This site poses a mixed chemical problem. The target, a DUF1902 domain-containing protein from Burkholderiaceae, offers small nonpolar side chains and exposed backbone beside aspartate-rich loops. A binder has to cover the greasy surface while replacing the water it strips from polar groups. All structures and binding effects here come from computational prediction, not from bench measurements.

Target sequence: MQMQQGTPFKILDFPDMGVAYYAVWDEDTETYWIYDGADQDTADAVGEAHSVYSAKAIAKEAAEALMS

Starting design, a 94-residue minibinder: SRRRELVARQLLRIGARILRRAGADKAEIRRVKDEMAKALEKLLDDPRFREIKERMIALLRELVRTPPDDRAALRAIARKLRALIEEMKRAAAQ

Here is the predicted structure of the unmutated complex.
Amino acid sequence: MQMQQGTPFKILDFPDMGVAYYAVWDEDTETYWIYDGADQDTADAVGEAHSVYSAKAIAKEAAEALMS
Amino acid sequence: SRRRELVARQLLRIGARILRRAGADKAEIRRVKDEMAKALEKLLDDPRFREIKERMIALLRELVRTPPDDRAALRAIARKLRALIEEMKRAAAQ
Repeated sequence: MQMQQGTPFKILDFPDMGVAYYAVWDEDTETYWIYDGADQDTADAVGEAHSVYSAKAIAKEAAEALMS
Repeated sequence: SRRRELVARQLLRIGARILRRAGADKAEIRRVKDEMAKALEKLLDDPRFREIKERMIALLRELVRTPPDDRAALRAIARKLRALIEEMKRAAAQ
């Protein structure tokens, strides 16, 4: 099992909904993997990005899809 | 339906999180995620998809409010999830 490297950090938080999004930096691919929780099952990533700004945009897209 | 596919993926992780917190092992979590994925795939264009999403989010809110050591409450949330999955499977079979 190949885990994404790095410590997950919260990039977007909706505490009133019980939803938070985390990014994990993978330096081998220079990629942020975005998850809708702190657990890191990479098969369940909601998206990927190459910058923190883009990672936040991906998380926002996932949140908007879920909440609307 | 790309939007609903993104939602469905997130619902799988919500379900897995509930089961894990309730003490389910990895094999059960994988099996239940597979069952949910199959049902949700058939429901992407179904008008009941929104209601299923809202009920899953409600379970997530219960989970967030539940202390991690309150095993009885966590199991109760997991029972509600399993019941919802059975409803999803029935809806997917129609």

The binder's first helix lies against the target's 61–66 helical stretch and reaches V46 and the acidic loops. Its second and third helices add flanking contacts. Every mutation is in the binder and is compared with the parent sequence, the best design up to that round.

## Round 1: Q10I

The Q10I variant is predicted to lose much of its affinity. In the first helix, Q10 nestles among target D36, V46, A62 and L66 and hydrogen-bonds to Y21 and the A62 backbone. Isoleucine cannot form those bonds, which may be why the variant has no reliably modelled complex.

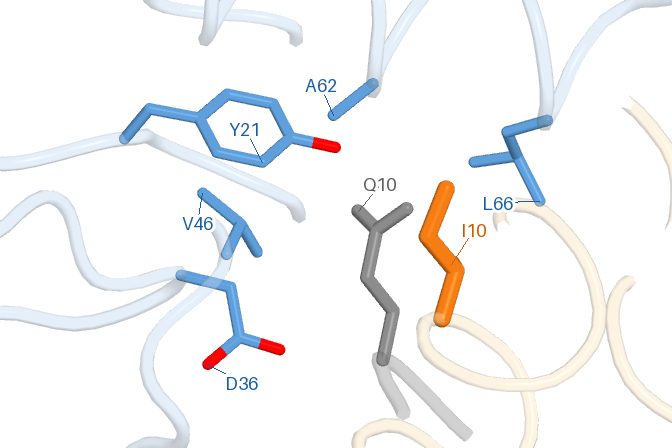
Q10I near target Y21, D36, V46, A62 and L66, with the old side chain gray, the new one orange and target residues blue. Each close-up shows one of several predicted models, with close polar atoms joined by dashes; a bond that most other predictions lack is treated as absent in the text.

## Round 2: L6V and L60R

L6V with L60R, against the parent sequence: predicted far worse. L6, in the first helix, rests against target V46, E61, A62 and A65, while L60, in the third, grazes M17, G18 and V19. The variant cannot be placed with confidence. Either the shorter valine or a new charge beside nonpolar residues could be responsible.

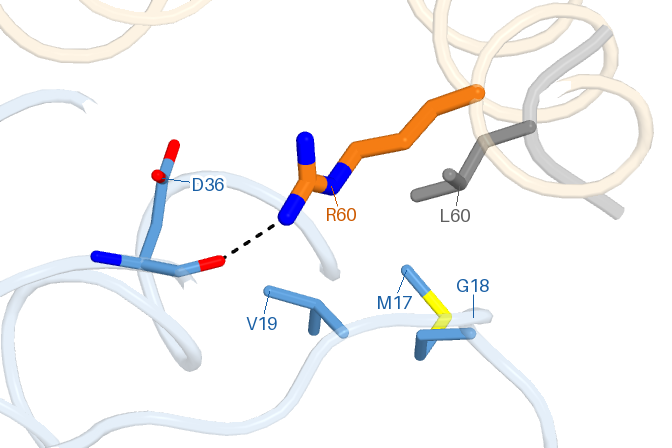
L60R beside target M17, G18, V19 and D36.

## Round 3: R2Y

The R2Y variant brings no gain and no loss in predicted binding, and is not kept. R2, at the start of the first helix, has no lasting partner on the target, and tyrosine only brushes target E61. Little seems to be at stake in this exchange.

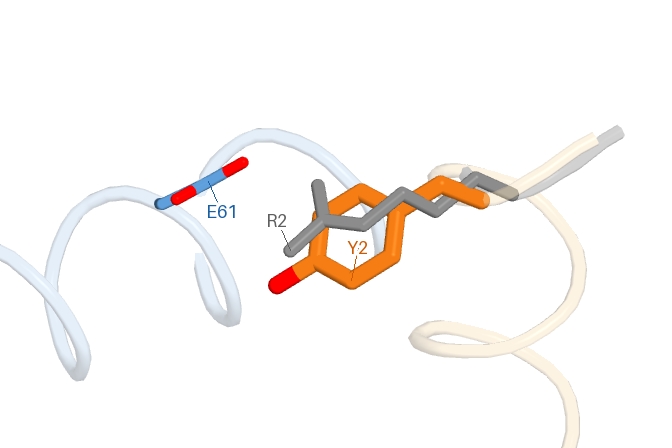
R2Y with target E61.

## Round 4: L6A

The L6A variant is expected to bind far more weakly. Alanine lacks the reach of leucine toward target V46, E61, A62 and A65, and no dependable binding arrangement emerges. Lost nonpolar packing is the likely cause, and could also account for round 2.

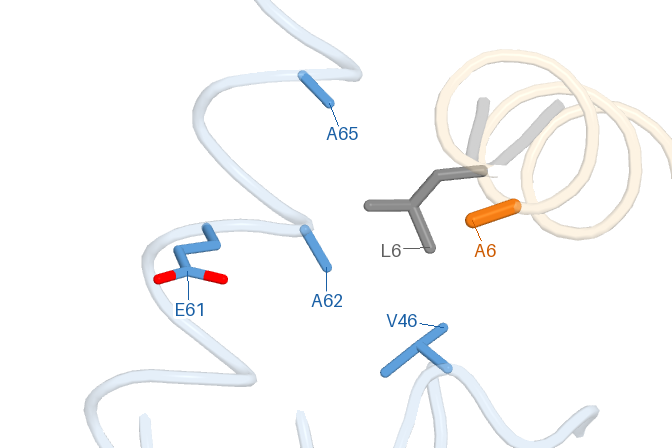
L6A among target V46, E61, A62 and A65.

## Round 5: K33R and I57K

K33R with I57K, against the parent sequence: predicted better, and carried forward. In the second helix, K33 forms salt bridges with target D41 and D44, whereas R33 keeps only D44. In the third, I57 touches target L66. K57 retains that contact, adds M17 and hydrogen-bonds to the L66 and M67 backbone.

Lysine plausibly suits this spot because its hydrocarbon stem can cover nonpolar surface while its amine reaches carbonyls at the end of the target helix. Elsewhere, binder K53 gains a bond to the target's A65 backbone, and binder R13 loses its salt bridge to D39. The gain cannot be assigned to either mutation alone.

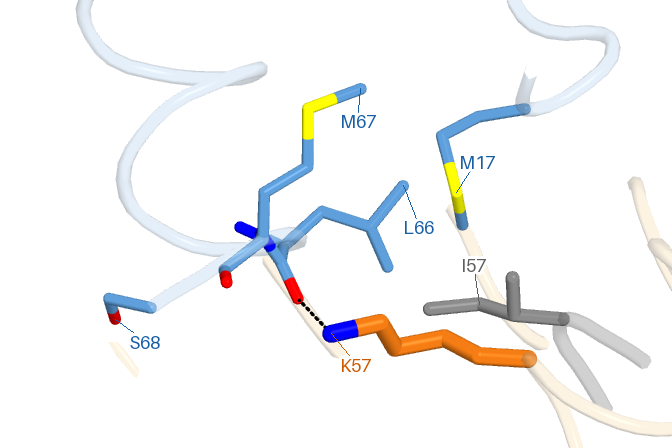
I57K beside target M17, L66, M67 and S68.

## Round 6: L6A and R17S

The L6A/R17S variant is dropped, with far weaker predicted binding. In the parent sequence, L6 contacts target V46, E61 and A62, and R17, further along the first helix, bonds to the target's G18 backbone. The variant's placement is uncertain. L6A was damaging alone in round 4, so this says little about R17S.

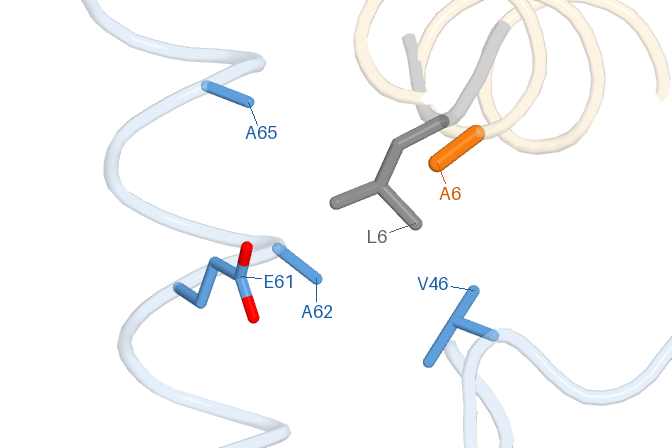
L6A with target V46, E61, A62 and A65, the variant overlaid on the earlier design's pose.

## Round 7: L6R

The L6R variant is predicted to suffer a large loss of affinity. Arginine replaces the leucine lying against target V46, E61 and A62, and no trustworthy complex results. Despite the nearby glutamate, this position appears to need nonpolar bulk more than charge.

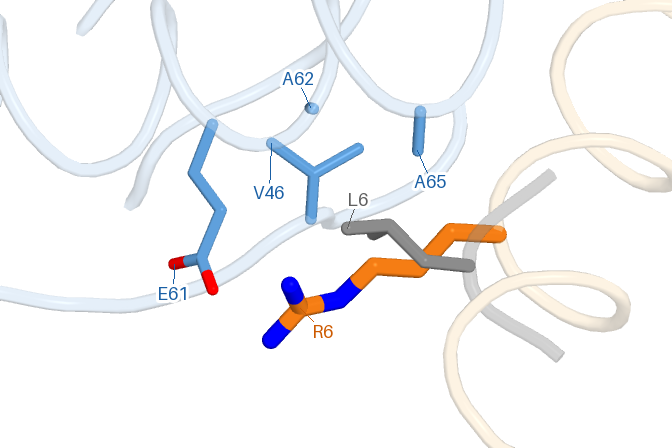
L6R among target V46, E61, A62 and A65.

## Round 8: Q10L and K53S

Q10L with K53S, against the parent sequence: predicted far worse. Leucine cannot reproduce Q10's bonds to target Y21 and the A62 backbone. Serine is probably too short for those that K53 sends from the third helix to the target's A65 and S68 backbone. The docking is unresolved, and although the result echoes round 1, either mutation could contribute.

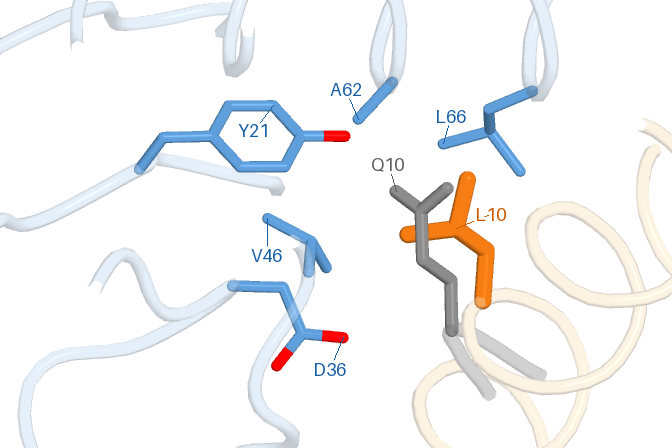
Q10L near target Y21, D36, V46, A62 and L66.

## Round 9: R13N

The R13N variant is a keeper, predicted to bind better. In the first helix, R13 forms a salt bridge with target D36 and bonds to the D39 backbone. N13 instead hydrogen-bonds to D36 and the D44 backbone, while still lying against D36 and A43.

A compact amide may fit this loop better than a long cation, even among acids. The neighbors adjust too: binder R9 settles against target V46 and binder R17 bonds to the D36 backbone, though binder K57 leaves M17.

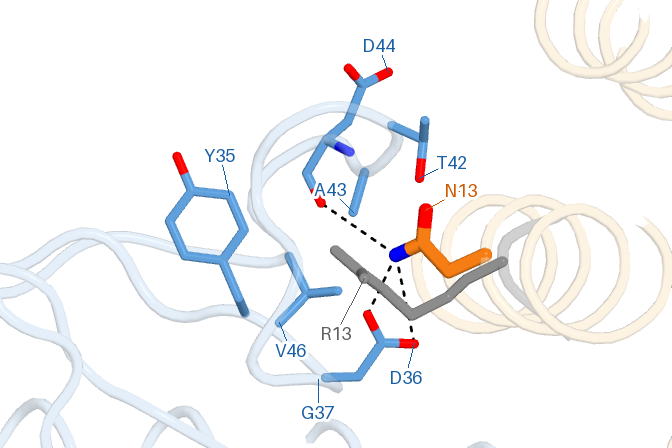
R13N with target Y35, D36, G37, T42, A43, D44 and V46.

## Round 10: R50E and L60M

The R50E/L60M variant is predicted to gain affinity and becomes the parent sequence. Position 50, in the third helix, does not engage the target consistently as either residue. L60 only skims target M17, G18 and V19, whereas M60 sits against M17 and G18.

Binder K57 regains target M17, and binder R17 trades its G18 backbone bond for a salt bridge to D36. Flexible methionine may follow this surface more closely, but an indirect contribution from R50E remains possible.

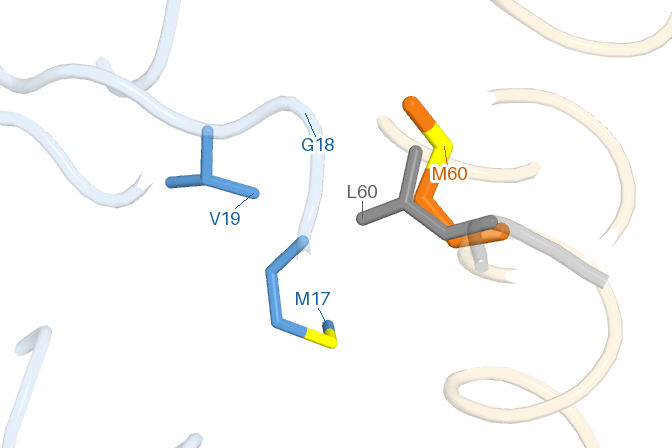
L60M beside target M17, G18 and V19.

## Round 11: R2A and V7Y

R2A with V7Y, against the parent sequence: predicted far worse. R2 now has a salt bridge to target E61, which alanine cannot make. V7, in the first helix, fits against target A65 and L66, where a tyrosine ring may be too large. With no credible complex to inspect, the effects cannot be separated.

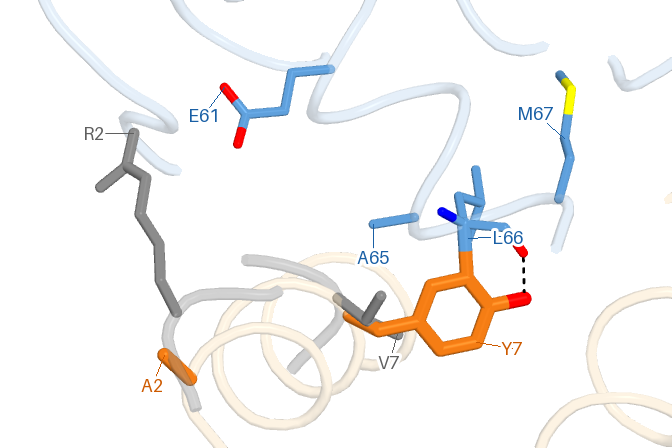
V7Y and R2A with target E61, A65, L66 and M67.

## Round 12: R2Y

The R2Y variant is dropped, as it is expected to bind less well. Tyrosine leans against target E61 but gives up the salt bridge. The same mutation was neutral in round 3, before that bridge existed, suggesting that a residue's value depends on the surrounding design.

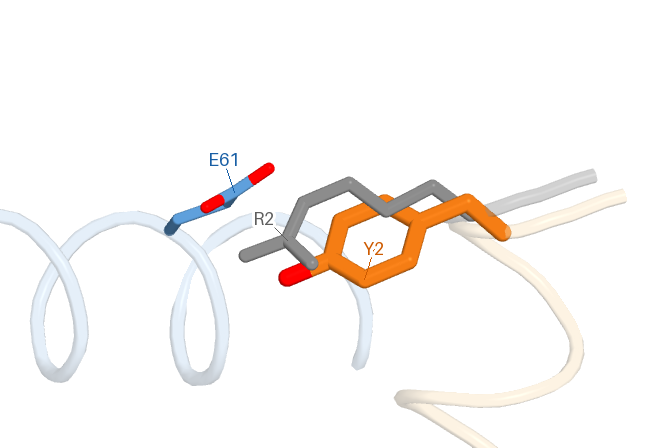
R2Y next to target E61.

## Round 13: R9V

The R9V variant is predicted to bind more tightly and is carried forward. R9, in the first helix, touches target V46 and bonds to its backbone. V9 keeps only the nonpolar contact, while binder R20 gains a hydrogen bond to target T42. Valine may cover V46 without the cost of immobilizing a long, charged side chain.

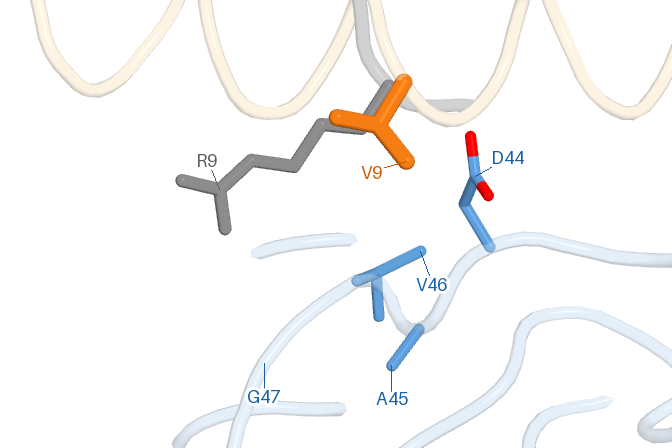
R9V beside target D44, A45, V46 and G47.

## Round 14: K57E

K57E, against the parent sequence: predicted far worse. K57 contacts target M17 and L66 and bonds to the L66 backbone, but E57 hardly reaches L66. A carboxylate cannot donate that bond and is probably repelled by the carbonyls there.

Binder R17 also loses its salt bridges to target D36 and D39. New contacts from binder L6, K26 and I29 to target A65, D41 and T42, respectively, apparently do not compensate.

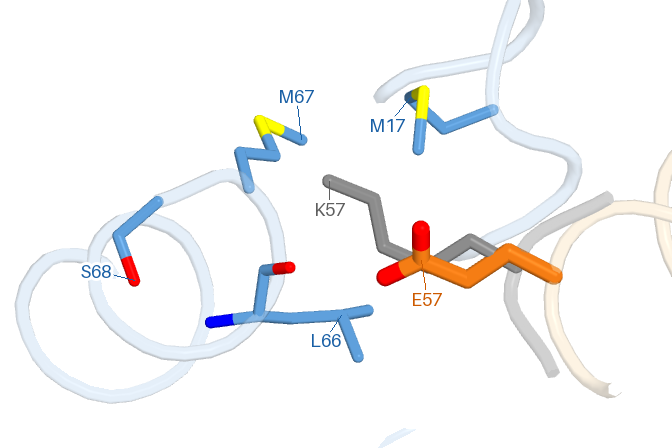
K57E beside target M17, L66, M67 and S68.

## Round 15: R17I and R33Q

The R17I/R33Q variant is set aside, with far poorer predicted binding. R17 pairs with target D36 and D39, and R33 with D44. Neither replacement is charged, and the model finds no convincing placement. Lost attraction to the acidic loops is a reasonable explanation, though each arginine's share is unknown.

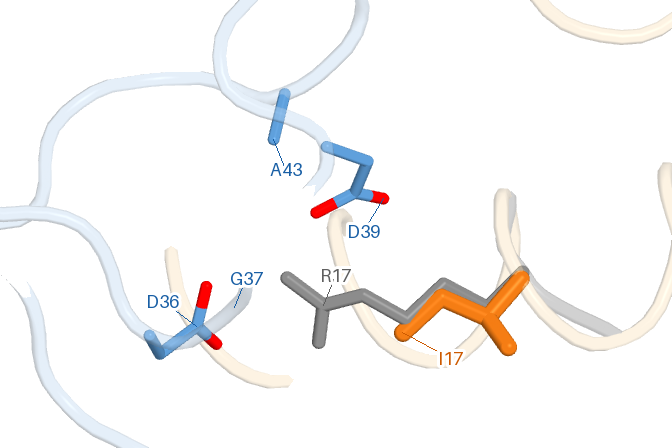
R17I with target D36, G37, D39 and A43, the variant overlaid on the earlier design's pose.

## Round 16: R3Q and R17E

The R3Q/R17E variant is expected to lose a great deal of affinity. In the first helix, R3 bonds to target S68 and the E64 backbone and touches A65. Q3 keeps only A65. E17 disengages from target D36 and D39, as like charges would suggest.

Binder V9 also leaves target V46, and binder N13 exchanges its earlier hydrogen bonds for one to the D36 backbone. Binder L6 and I14 pick up V46 and L66. Either mutation could drive the loss.

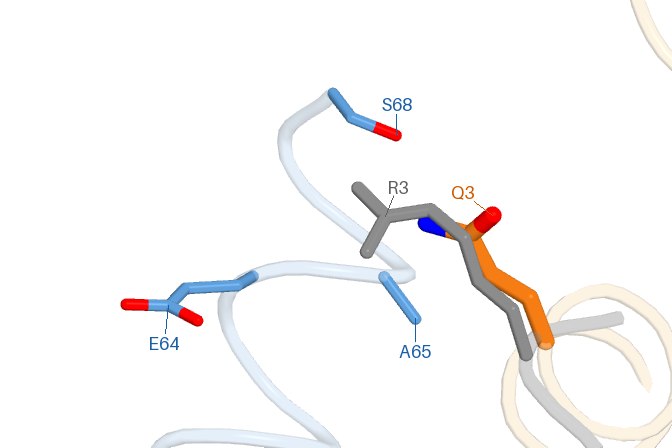
R3Q near target E64, A65 and S68.

## Round 17: V9A

V9A, against the parent sequence: predicted far worse. Valine lies against target V46, while alanine makes only glancing contact. Binder R17 also loses its packing against target D36, and binder R20 its salt bridge to D39. A methyl group seems too small to support the helix here.

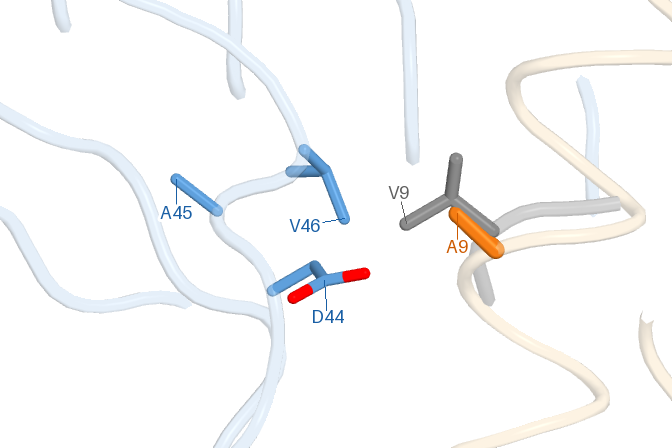
V9A beside target D44, A45 and V46.

## Round 18: V9L

The V9L variant is dropped; its predicted binding is weaker, though by less than with alanine. Leucine still contacts target V46. Binder L6 gains V46 and A62, but binder R17 loses its packing and salt bridge with D36 and bonds to the G18 backbone instead. The larger side chain may nudge the helix away from its preferred seat.

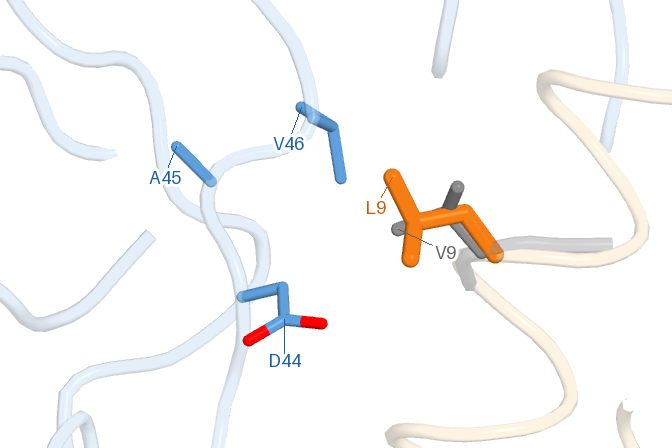
V9L beside target D44, A45 and V46.

## The resulting design

The best design is the round 13 sequence, carrying R9V, R13N, K33R, R50E, I57K and L60M. It is predicted to bind far better than the start, with a confidently modelled interface.

Final sequence: SRRRELVAVQLLNIGARILRRAGADKAEIRRVRDEMAKALEKLLDDPRFEEIKERMKALMRELVRTPPDDRAALRAIARKLRALIEEMKRAAAQ

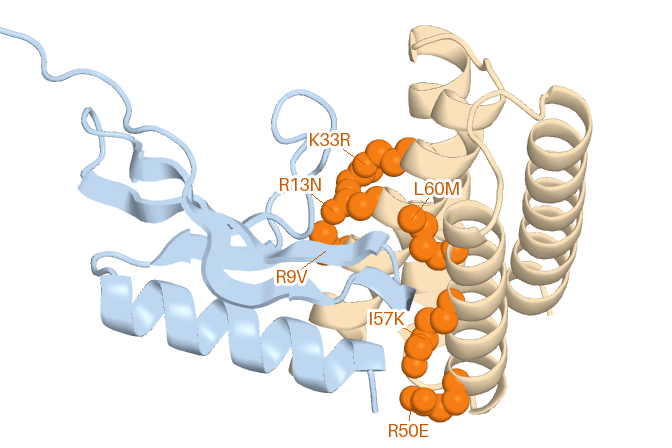
The whole final complex, with the target pale blue, the binder pale orange and side chains that differ from the start as orange spheres.

## What the target wants

The predictions favor a first helix that combines closely sized nonpolar residues with well-placed amides. Binder position 6 prefers leucine, although its final contact is only with target E61. Position 9 prefers valine against V46, and V7 covers A65 and L66. Q10 bonds to target Y21 and the A62 backbone, and N13 to D36 and the D44 backbone.

Around this center, the models favor positive side chains. Binder R2 meets target E61, R17 and R20 meet the D36–D39 region, and R33 meets D44. Binder R3, K53 and K57 bond to the backbone around the end of the target helix, while M60 and R61 cover target M17. Among these flanking residues, only R2 and K57 were tested by single mutations.

The predictions argue against shrinking or charging position 6, making position 10 nonpolar, or going smaller or larger than valine at 9. They also disfavor an acid at 57 and, less conclusively, removing positive charge at 17. Charge alone is not the guide, since replacing arginine with a compact side chain improves predicted binding at both 9 and 13.